# Substitutions in a minibinder against methionine synthase reductase

A surface rich in lysine and arginine poses an awkward chemical problem: a binder must accommodate flexible, well-solvated charges while covering the nonpolar groups scattered among them. The site studied here, on the flavodoxin-like domain of rat methionine synthase reductase, combined such helical surfaces with loops bearing threonine, aspartate and tyrosine.

Target sequence: FLLLYATQRGQAKAIAEEISEQALSHGFSADLHCVSESEKYDLKTETGPLVMVVSTTGTGDPPDTARKFVKEIHNKTLPTDFFAHLWYGLLGLGDSEYTYFCNGGKVIDKRLQELGAQHFYDTGHADDCVGLELVVEPWIDGLW

Starting 92-residue minibinder: SKELERKVEKLIEEFFRNLFYIEDEEGLELIRELVEEGIKAVVEEGDEEKALNLKDEYIKRLKEEHGFLPSWLENIEEMYEAFVKEVVKQAQ

Predicted structure:
Amino acid sequence: FLLLYATQRGQAKAIAEEISEQALSHGFSADLHCVSESEKYDLKTETGPLVMVVSTTGTGDPPDTARKFVKEIHNKTLPTDFFAHLWYGLLGLGDSEYTYFCNGGKVIDKRLQELGAQHFYDTGHADDCVGLELVVEPWIDGLW
Amino acid sequence: SKELERKVEKLIEEFFRNLFYIEDEEGLELIRELVEEGIKAVVEEGDEEKALNLKDEYIKRLKEEHGFLPSWLENIEEMYEAFVKEVVKQAQ
Repeated sequence: FLLLYATQRGQAKAIAEEISEQALSHGFSADLHCVSESEKYDLKTETGPLVMVVSTTGTGDPPDTARKFVKEIHNKTLPTDFFAHLWYGLLGLGDSEYTYFCNGGKVIDKRLQELGAQHFYDTGHADDCVGLELVVEPWIDGLW
Repeated sequence: SKELERKVEKLIEEFFRNLFYIEDEEGLELIRELVEEGIKAVVEEGDEEKALNLKDEYIKRLKEEHGFLPSWLENIEEMYEAFVKEVVKQAQ
């Protein structure tokens, strides 16, 4: 399966690496990339499930590494069935002390669904204010 | 009041940073009007409900006149509600 992360401080990358490690123990092989490495993946032709881990900056926007990806999927000319083939799960990271909680993951999640993509697993929203692991660990456990 | 102004300006900057994927300047200007009118309703009139209700007309105009995507409208609506609540908190 394809595994993408978008990180500002490395938290989403570390979580994605743990997902990749656990995938091996469950008999899966993750194709792990940063979302900025657009040359290494192609969602339009992806045949397997997608898993994304997306952090939110302290100002509420997506990480800098995701800005191009977010702009590309928000192109108004894309048809509403552009990602109809795509099944995905998304884990959003945020901090409820900030006004725009988990907005980095939310903008991606809403747009992917608007383009026809479907959740194979419920979106997670981890809160750094109380401890990311409270959501992250159960979310990863249920992924399999 | 000076501290309130500084905090509100930061919230506005963060609001529009979160809309970086929207390149429609006329639509963004309409959102700026909403944000400014919402601030007035909270700060000058003390009316949080009025501020929250302002979004309905602007969301309709953004959809009908500027072709904003449903996902964009949903994000803007959620962010605006969070913005208003924070301005109310800071004004107290």

All structures and changes in binding were computed, and none was checked by experiment. Each mutant was made from, and compared with, the best design so far, termed the incumbent.

## N18L/L69P/M79L/E86K

N18L/L69P/M79L/E86K was predicted to improve binding and became the incumbent. In binder helix 1, Asn18 had hydrogen-bonded to target Asn103 and the backbone of Thr59 and Asp61. Leu18 gave up these bonds, stayed against target Gly60 and Asp61, and reached Tyr100, suggesting that nonpolar packing suited this loop. The other substitutions left their contacts much as before, and none of the four was isolated. Elsewhere, binder Glu23 gained a salt bridge to target Lys71, while binder Leu11 and Phe15 left the interface.

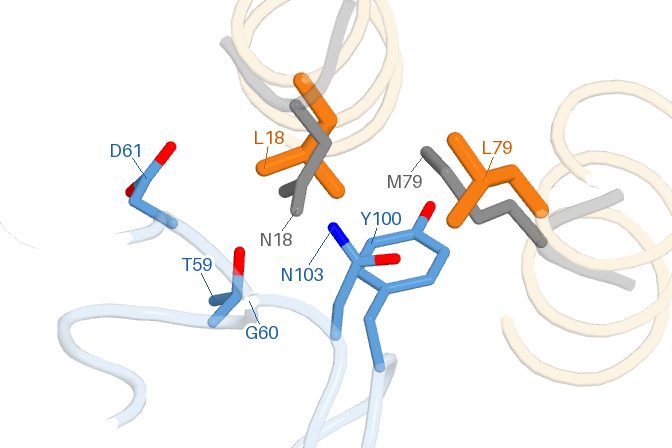
N18L/M79L near target Gly60, Asp61 and Tyr100, with old side chains gray, new ones orange and target residues blue. Each close-up shows one of several predicted models, with close polar atoms joined by dashes; the text follows the consensus of the predictions, so the two can differ.

## L18R/G67N/W72Y/E74D

Predicted affinity was lower for L18R/G67N/W72Y/E74D. Binder Arg18 and Asp74 formed salt bridges with target Asp61 and Lys110, respectively, but packing was lost elsewhere, including that of binder Phe20 against target Pro62. The new ion pairs may not have repaid their desolvation cost.

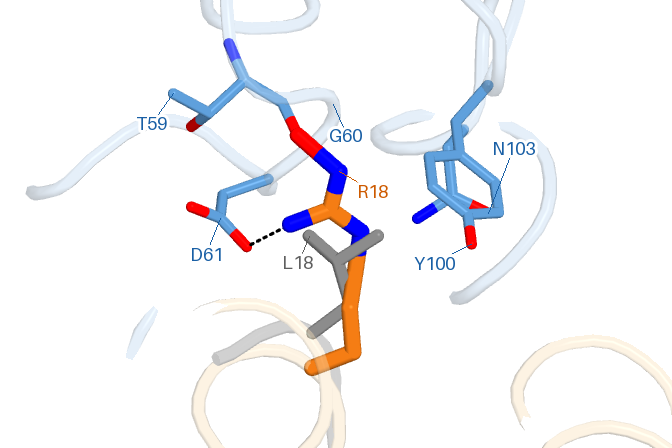
L18R beside target Thr59, Asp61 and Tyr100.

## S71H/E74D/L79N/K86F

S71H/E74D/L79N/K86F was predicted to impair binding severely. No reliable complex emerged, leaving only the old contacts to interpret. In binder helix 4, Ser71 had hydrogen-bonded to target Glu114, and Leu79 had rested against target Tyr100. A bulky histidine or polar asparagine could have disrupted these contacts.

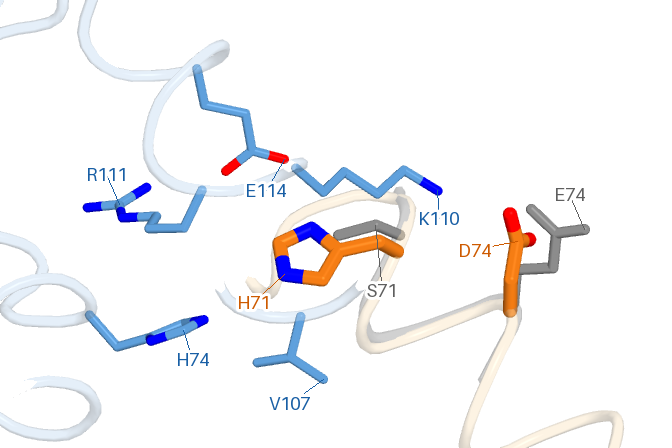
S71H/E74D near target Lys110 and Glu114, with the incumbent overlaid on the mutant's pose.

## E14Q/L18S/W72Y/A82V

With E14Q/L18S/W72Y/A82V, predicted binding was far weaker, and the binder's placement was uncertain. Binder Leu18 and Ala82 had both touched target Tyr100, so shrinking one and enlarging the other may have spoiled the fit around that ring.

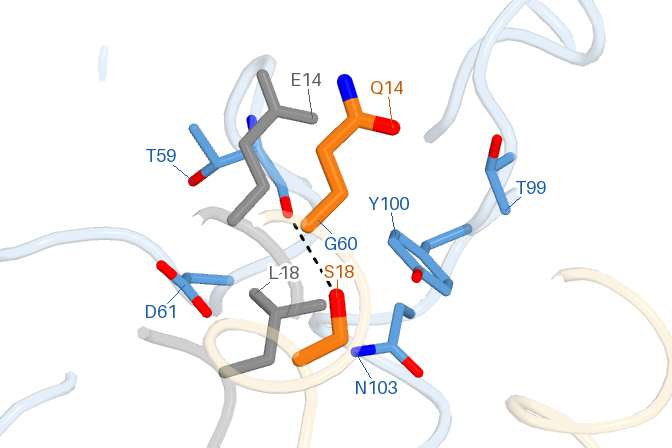
E14Q/L18S beside target Thr59, Asp61 and Tyr100.

## L18N/E23D

L18N/E23D gave much lower predicted affinity and no dependable pose. It removed the binder leucine lying against target Gly60, Asp61 and Tyr100, and shortened the acid paired with target Lys71. Either loss could have contributed.

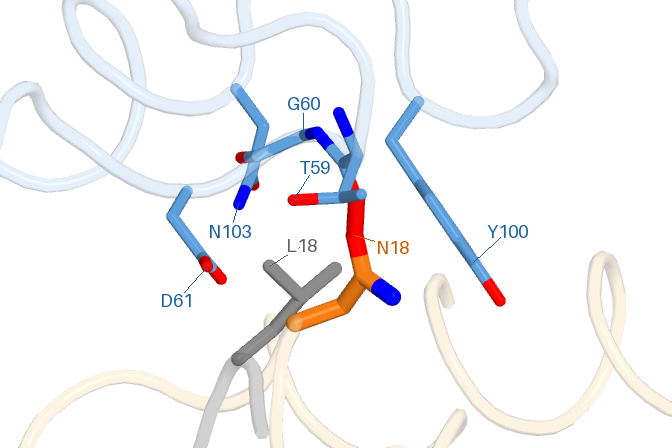
L18N near target Gly60, Asp61 and Tyr100.

## Y21S/S71D

Predicted binding was much weaker for Y21S/S71D, whose contacts could not be assigned. Binder Tyr21 had leaned on target His74, and serine lacked its ring. Aspartate at binder position 71 may also have been repelled by target Glu114.

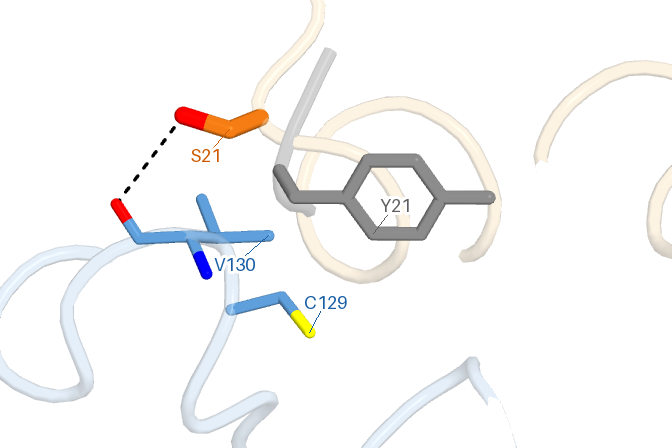
Y21S with target Cys129 and Val130, the incumbent overlaid on the mutant's pose.

## L18N/P69L

L18N/P69L was predicted to impair binding greatly, and no clear binding mode was found. Binder Pro69 had contacted target Lys76, but so had leucine in the starting design, making the loss of binder Leu18 the more plausible cause.

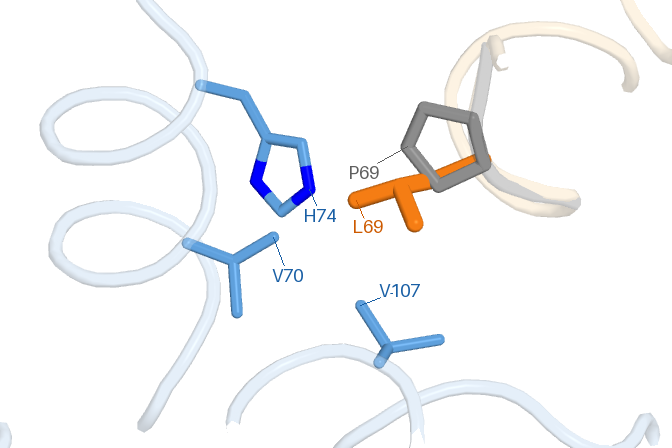
P69L with target Val70, His74 and Val107, the incumbent overlaid on the mutant's pose.

## W72D/E74Y

W72D/E74Y left predicted affinity essentially unchanged and was not retained. Binder Asp72 only grazed target His74 and Lys76, which tryptophan had covered, while binder Tyr74 maintained contact with target Lys110. New hydrogen bonds from binder Arg17 and Lys86 to target Thr59 and Thr99 may have compensated.

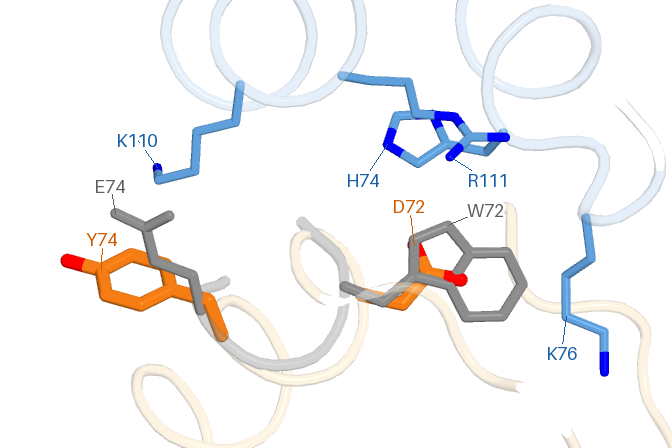
W72D/E74Y beside target His74, Lys76 and Lys110.

## L18A/G67N/P69L/W72E

For L18A/G67N/P69L/W72E, predicted binding was weaker. Binder Ala18 still touched target Gly60 but no longer reached Asp61 or Tyr100, and binder Arg17 lost its salt bridge to target Asp61. Gains that included an ion pair between binder Glu72 and target Lys76 apparently fell short.

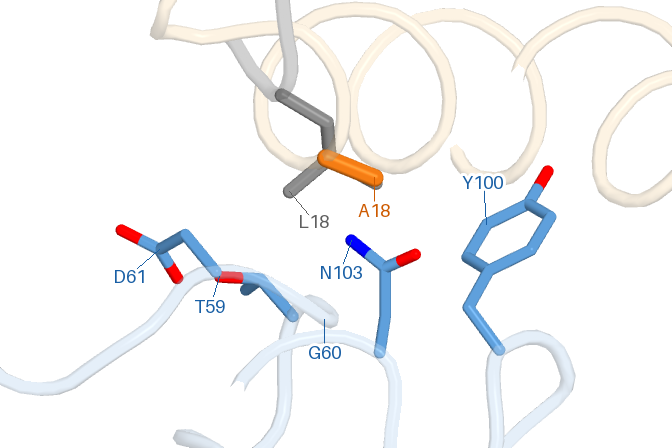
L18A near target Gly60, Tyr100 and Asn103.

## L18N/G67N

Predicted affinity was far lower with L18N/G67N, which could not be placed reliably. Binder Gly67 had only brushed target Lys76, and asparagine there had allowed a defined complex in other mutants, so suspicion again fell on binder position 18.

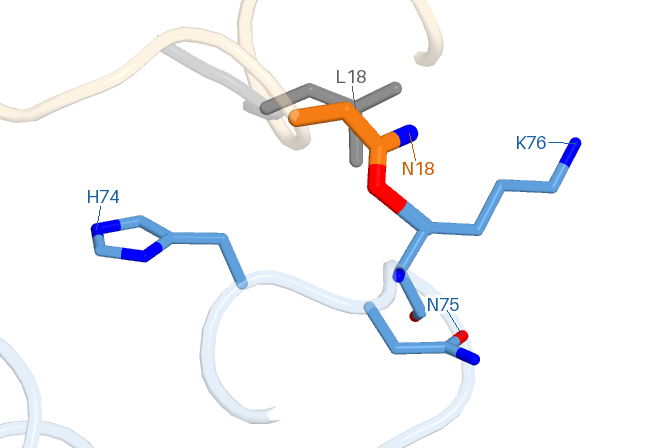
L18N with target His74, Asn75 and Lys76, the incumbent overlaid on the mutant's pose.

## E23D/W72E/E74D/N75I

E23D/W72E/E74D/N75I made little difference to predicted binding, and the incumbent stood. Binder Ile75 packed against target Lys106, Val107 and Lys110, whereas asparagine had hardly reached that helix, and binder Asp74 paired with target Lys110. These gains may have been offset as binder positions 23 and 72 released target Lys71 and Lys76.

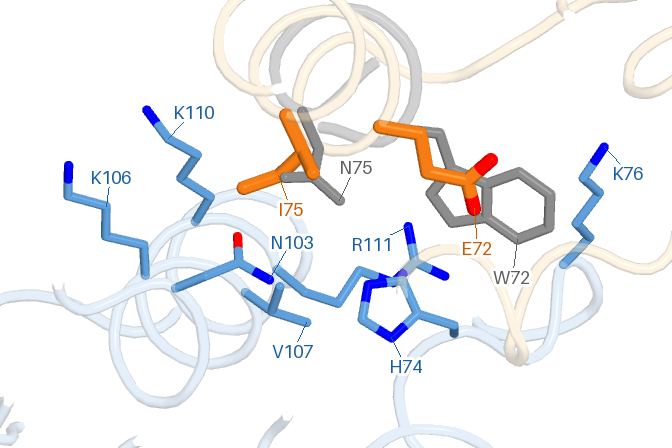
W72E/N75I beside target His74, Lys76, Val107 and Lys110.

## E23D/P70K/W72Y/A82T

E23D/P70K/W72Y/A82T was predicted to impair binding. Shortening binder Glu23 again removed the salt bridge to target Lys71, and binder Ser71 lost packing against target Glu114. However, binder Lys70 and Tyr72 gained hydrogen bonds, so the contacts did not clearly explain the result.

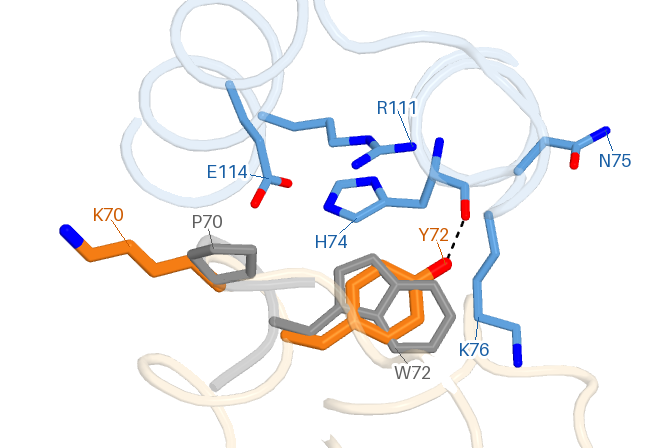
P70K/W72Y near target His74, Lys76 and Glu114.

## E23T/G67Q/P70R/S71N

E23T/G67Q/P70R/S71N showed far weaker predicted binding, without a trustworthy pose. It removed both the charge facing target Lys71 and the small serine fitted against target Lys110, Arg111 and Glu114. Responsibility could not be assigned to any one substitution.

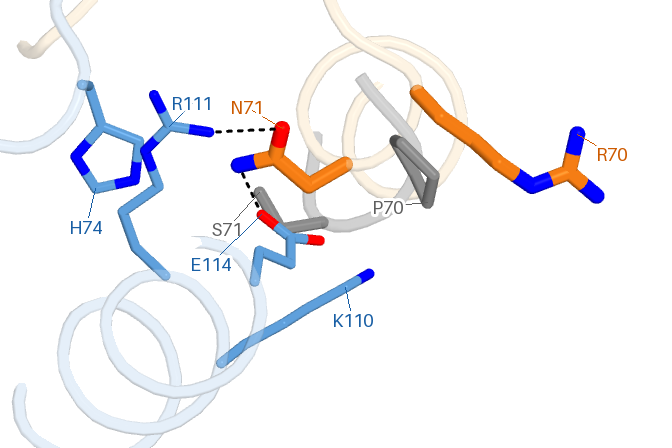
P70R/S71N beside target Lys110, Arg111 and Glu114.

## S1G/N75Q

Predicted affinity was higher for S1G/N75Q, which became the incumbent. Longer than asparagine by one methylene, binder Gln75 turned marginal contacts into hydrogen bonds with target Asn103 and Lys110 and packing against Val107. Binder Glu78 also gained a salt bridge to target Lys106. Because binder residue 1 made no persistent contact, N75Q was the likelier contributor, although it was not tested alone.

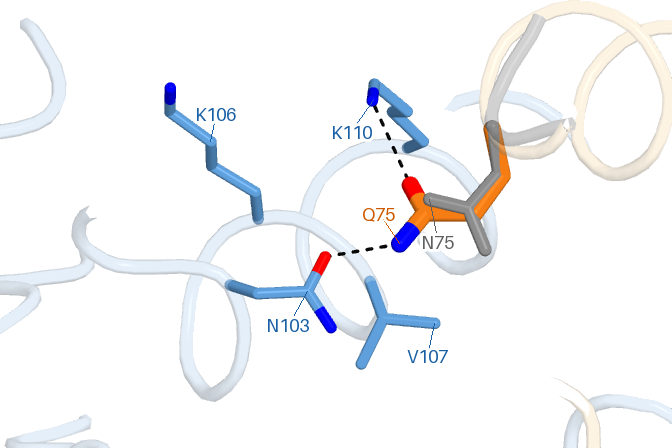
N75Q with target Asn103, Lys106, Val107 and Lys110.

## L18N/L79M

L18N/L79M was predicted to impair binding sharply and yielded no credible complex. Both binder leucines had contacted target Tyr100, so lost packing was a possible cause. The starting design had nevertheless adopted a defined pose with Asn18 and Met79, leaving the severity unexplained.

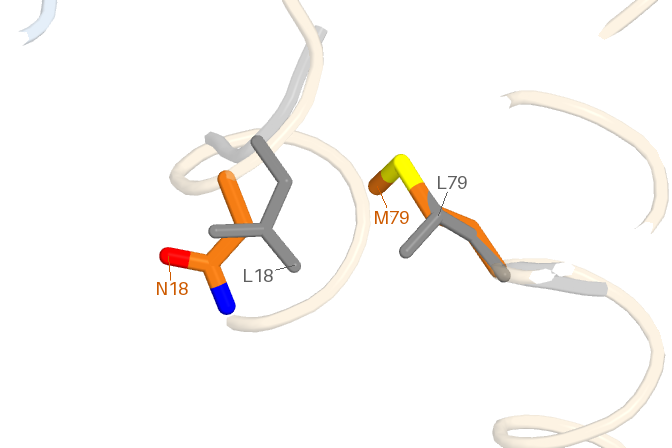
L18N/L79M, with the incumbent overlaid on the mutant's pose.

## P70R

P70R alone made predicted binding stronger and was carried forward. At the start of binder helix 4, Pro70 had simply rested against target Glu114, whereas Arg70 made a backbone hydrogen bond to it. Proline lacks an amide hydrogen, so the benefit may have come from supplying that donor rather than from arginine's charge.

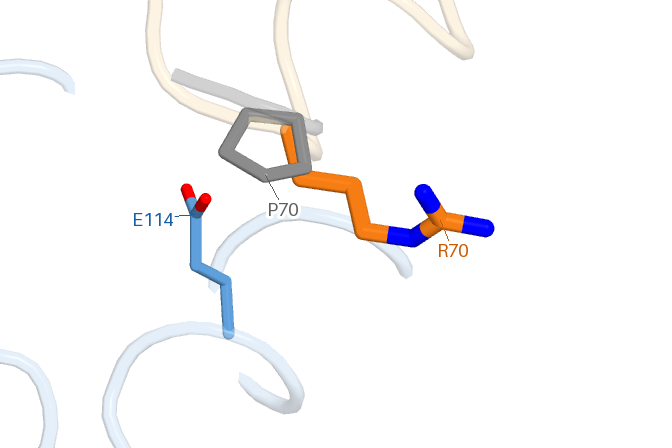
P70R beside target Glu114.

## F16M/W72Y

With F16M/W72Y, predicted affinity was slightly higher, and both substitutions were kept. Binder Tyr72 preserved packing against target His74 and Lys76 and added a hydrogen bond to the His74 backbone, while binder Met16 made no lasting contact. The bond may have helped, but W72Y was never isolated and had also appeared in mutants with weaker predicted binding.

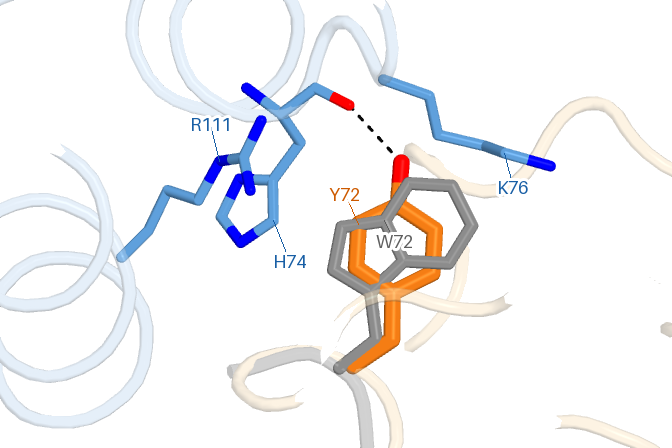
W72Y near target His74, Lys76 and Arg111.

## L18M/F20W/R70F/L79R

Predicted binding was far weaker for L18M/F20W/R70F/L79R, and its pose was unresolved. Binder Phe20 had fitted among target Pro62, Arg67 and Val70, where tryptophan may have been too large. Both leucines contacting target Tyr100 were also replaced, one by a charged residue.

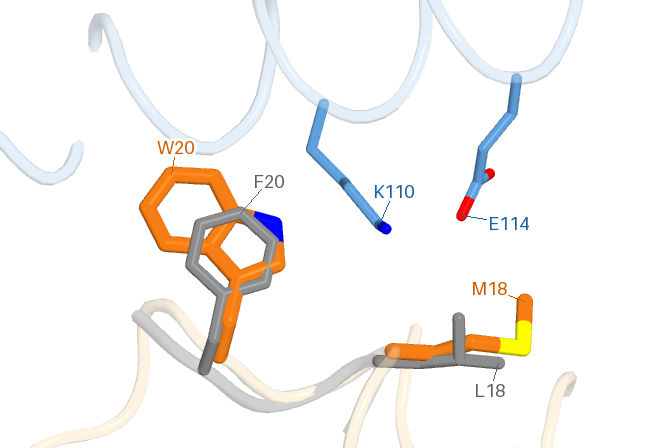
L18M/F20W with target Lys110 and Glu114, the incumbent overlaid on the mutant's pose.

## The resulting design and the preferences of the site

The best design combined S1G/F16M/N18L/L69P/P70R/W72Y/N75Q/M79L/E86K. Its predicted affinity was far higher than that of the starting design, and its interface was modelled with confidence.

Final sequence: GKELERKVEKLIEEFMRLLFYIEDEEGLELIRELVEEGIKAVVEEGDEEKALNLKDEYIKRLKEEHGFPRSYLEQIEELYEAFVKKVVKQAQ

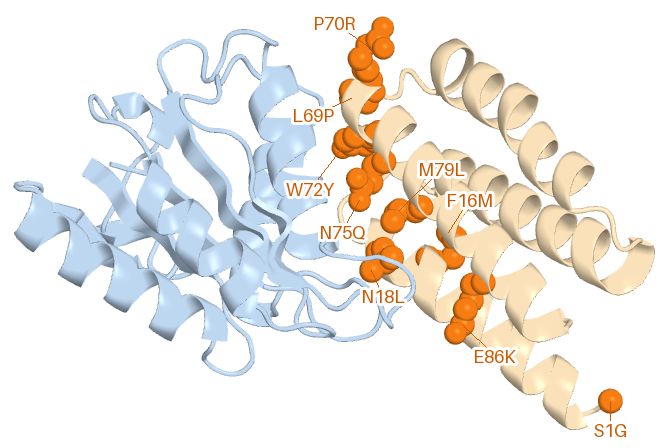
The final complex, with the target pale blue, the binder pale orange and side chains differing from the start as orange spheres.

The predictions favored nonpolar packing around target Tyr100, supplied by binder Leu18, Leu79, Ala82 and Phe83, and aromatic rings at binder positions 20 and 21 against target Val70. Along binder helix 4, they favored polar groups of suitable reach: an available backbone amide at 70 and a small serine at 71 for target Glu114, glutamine at 75 for target Asn103 and Lys110, and glutamate at 78 for target Lys106 and Lys110. Binder positions 72 and 74 appeared more tolerant, with at most a slight preference for tyrosine at 72.

The predictions argued against replacing binder Leu18, particularly with asparagine, enlarging Ser71, or putting a polar or charged side chain at 79, although each warning rested on combined substitutions. Added salt bridges did not reliably raise predicted affinity when existing packing was lost.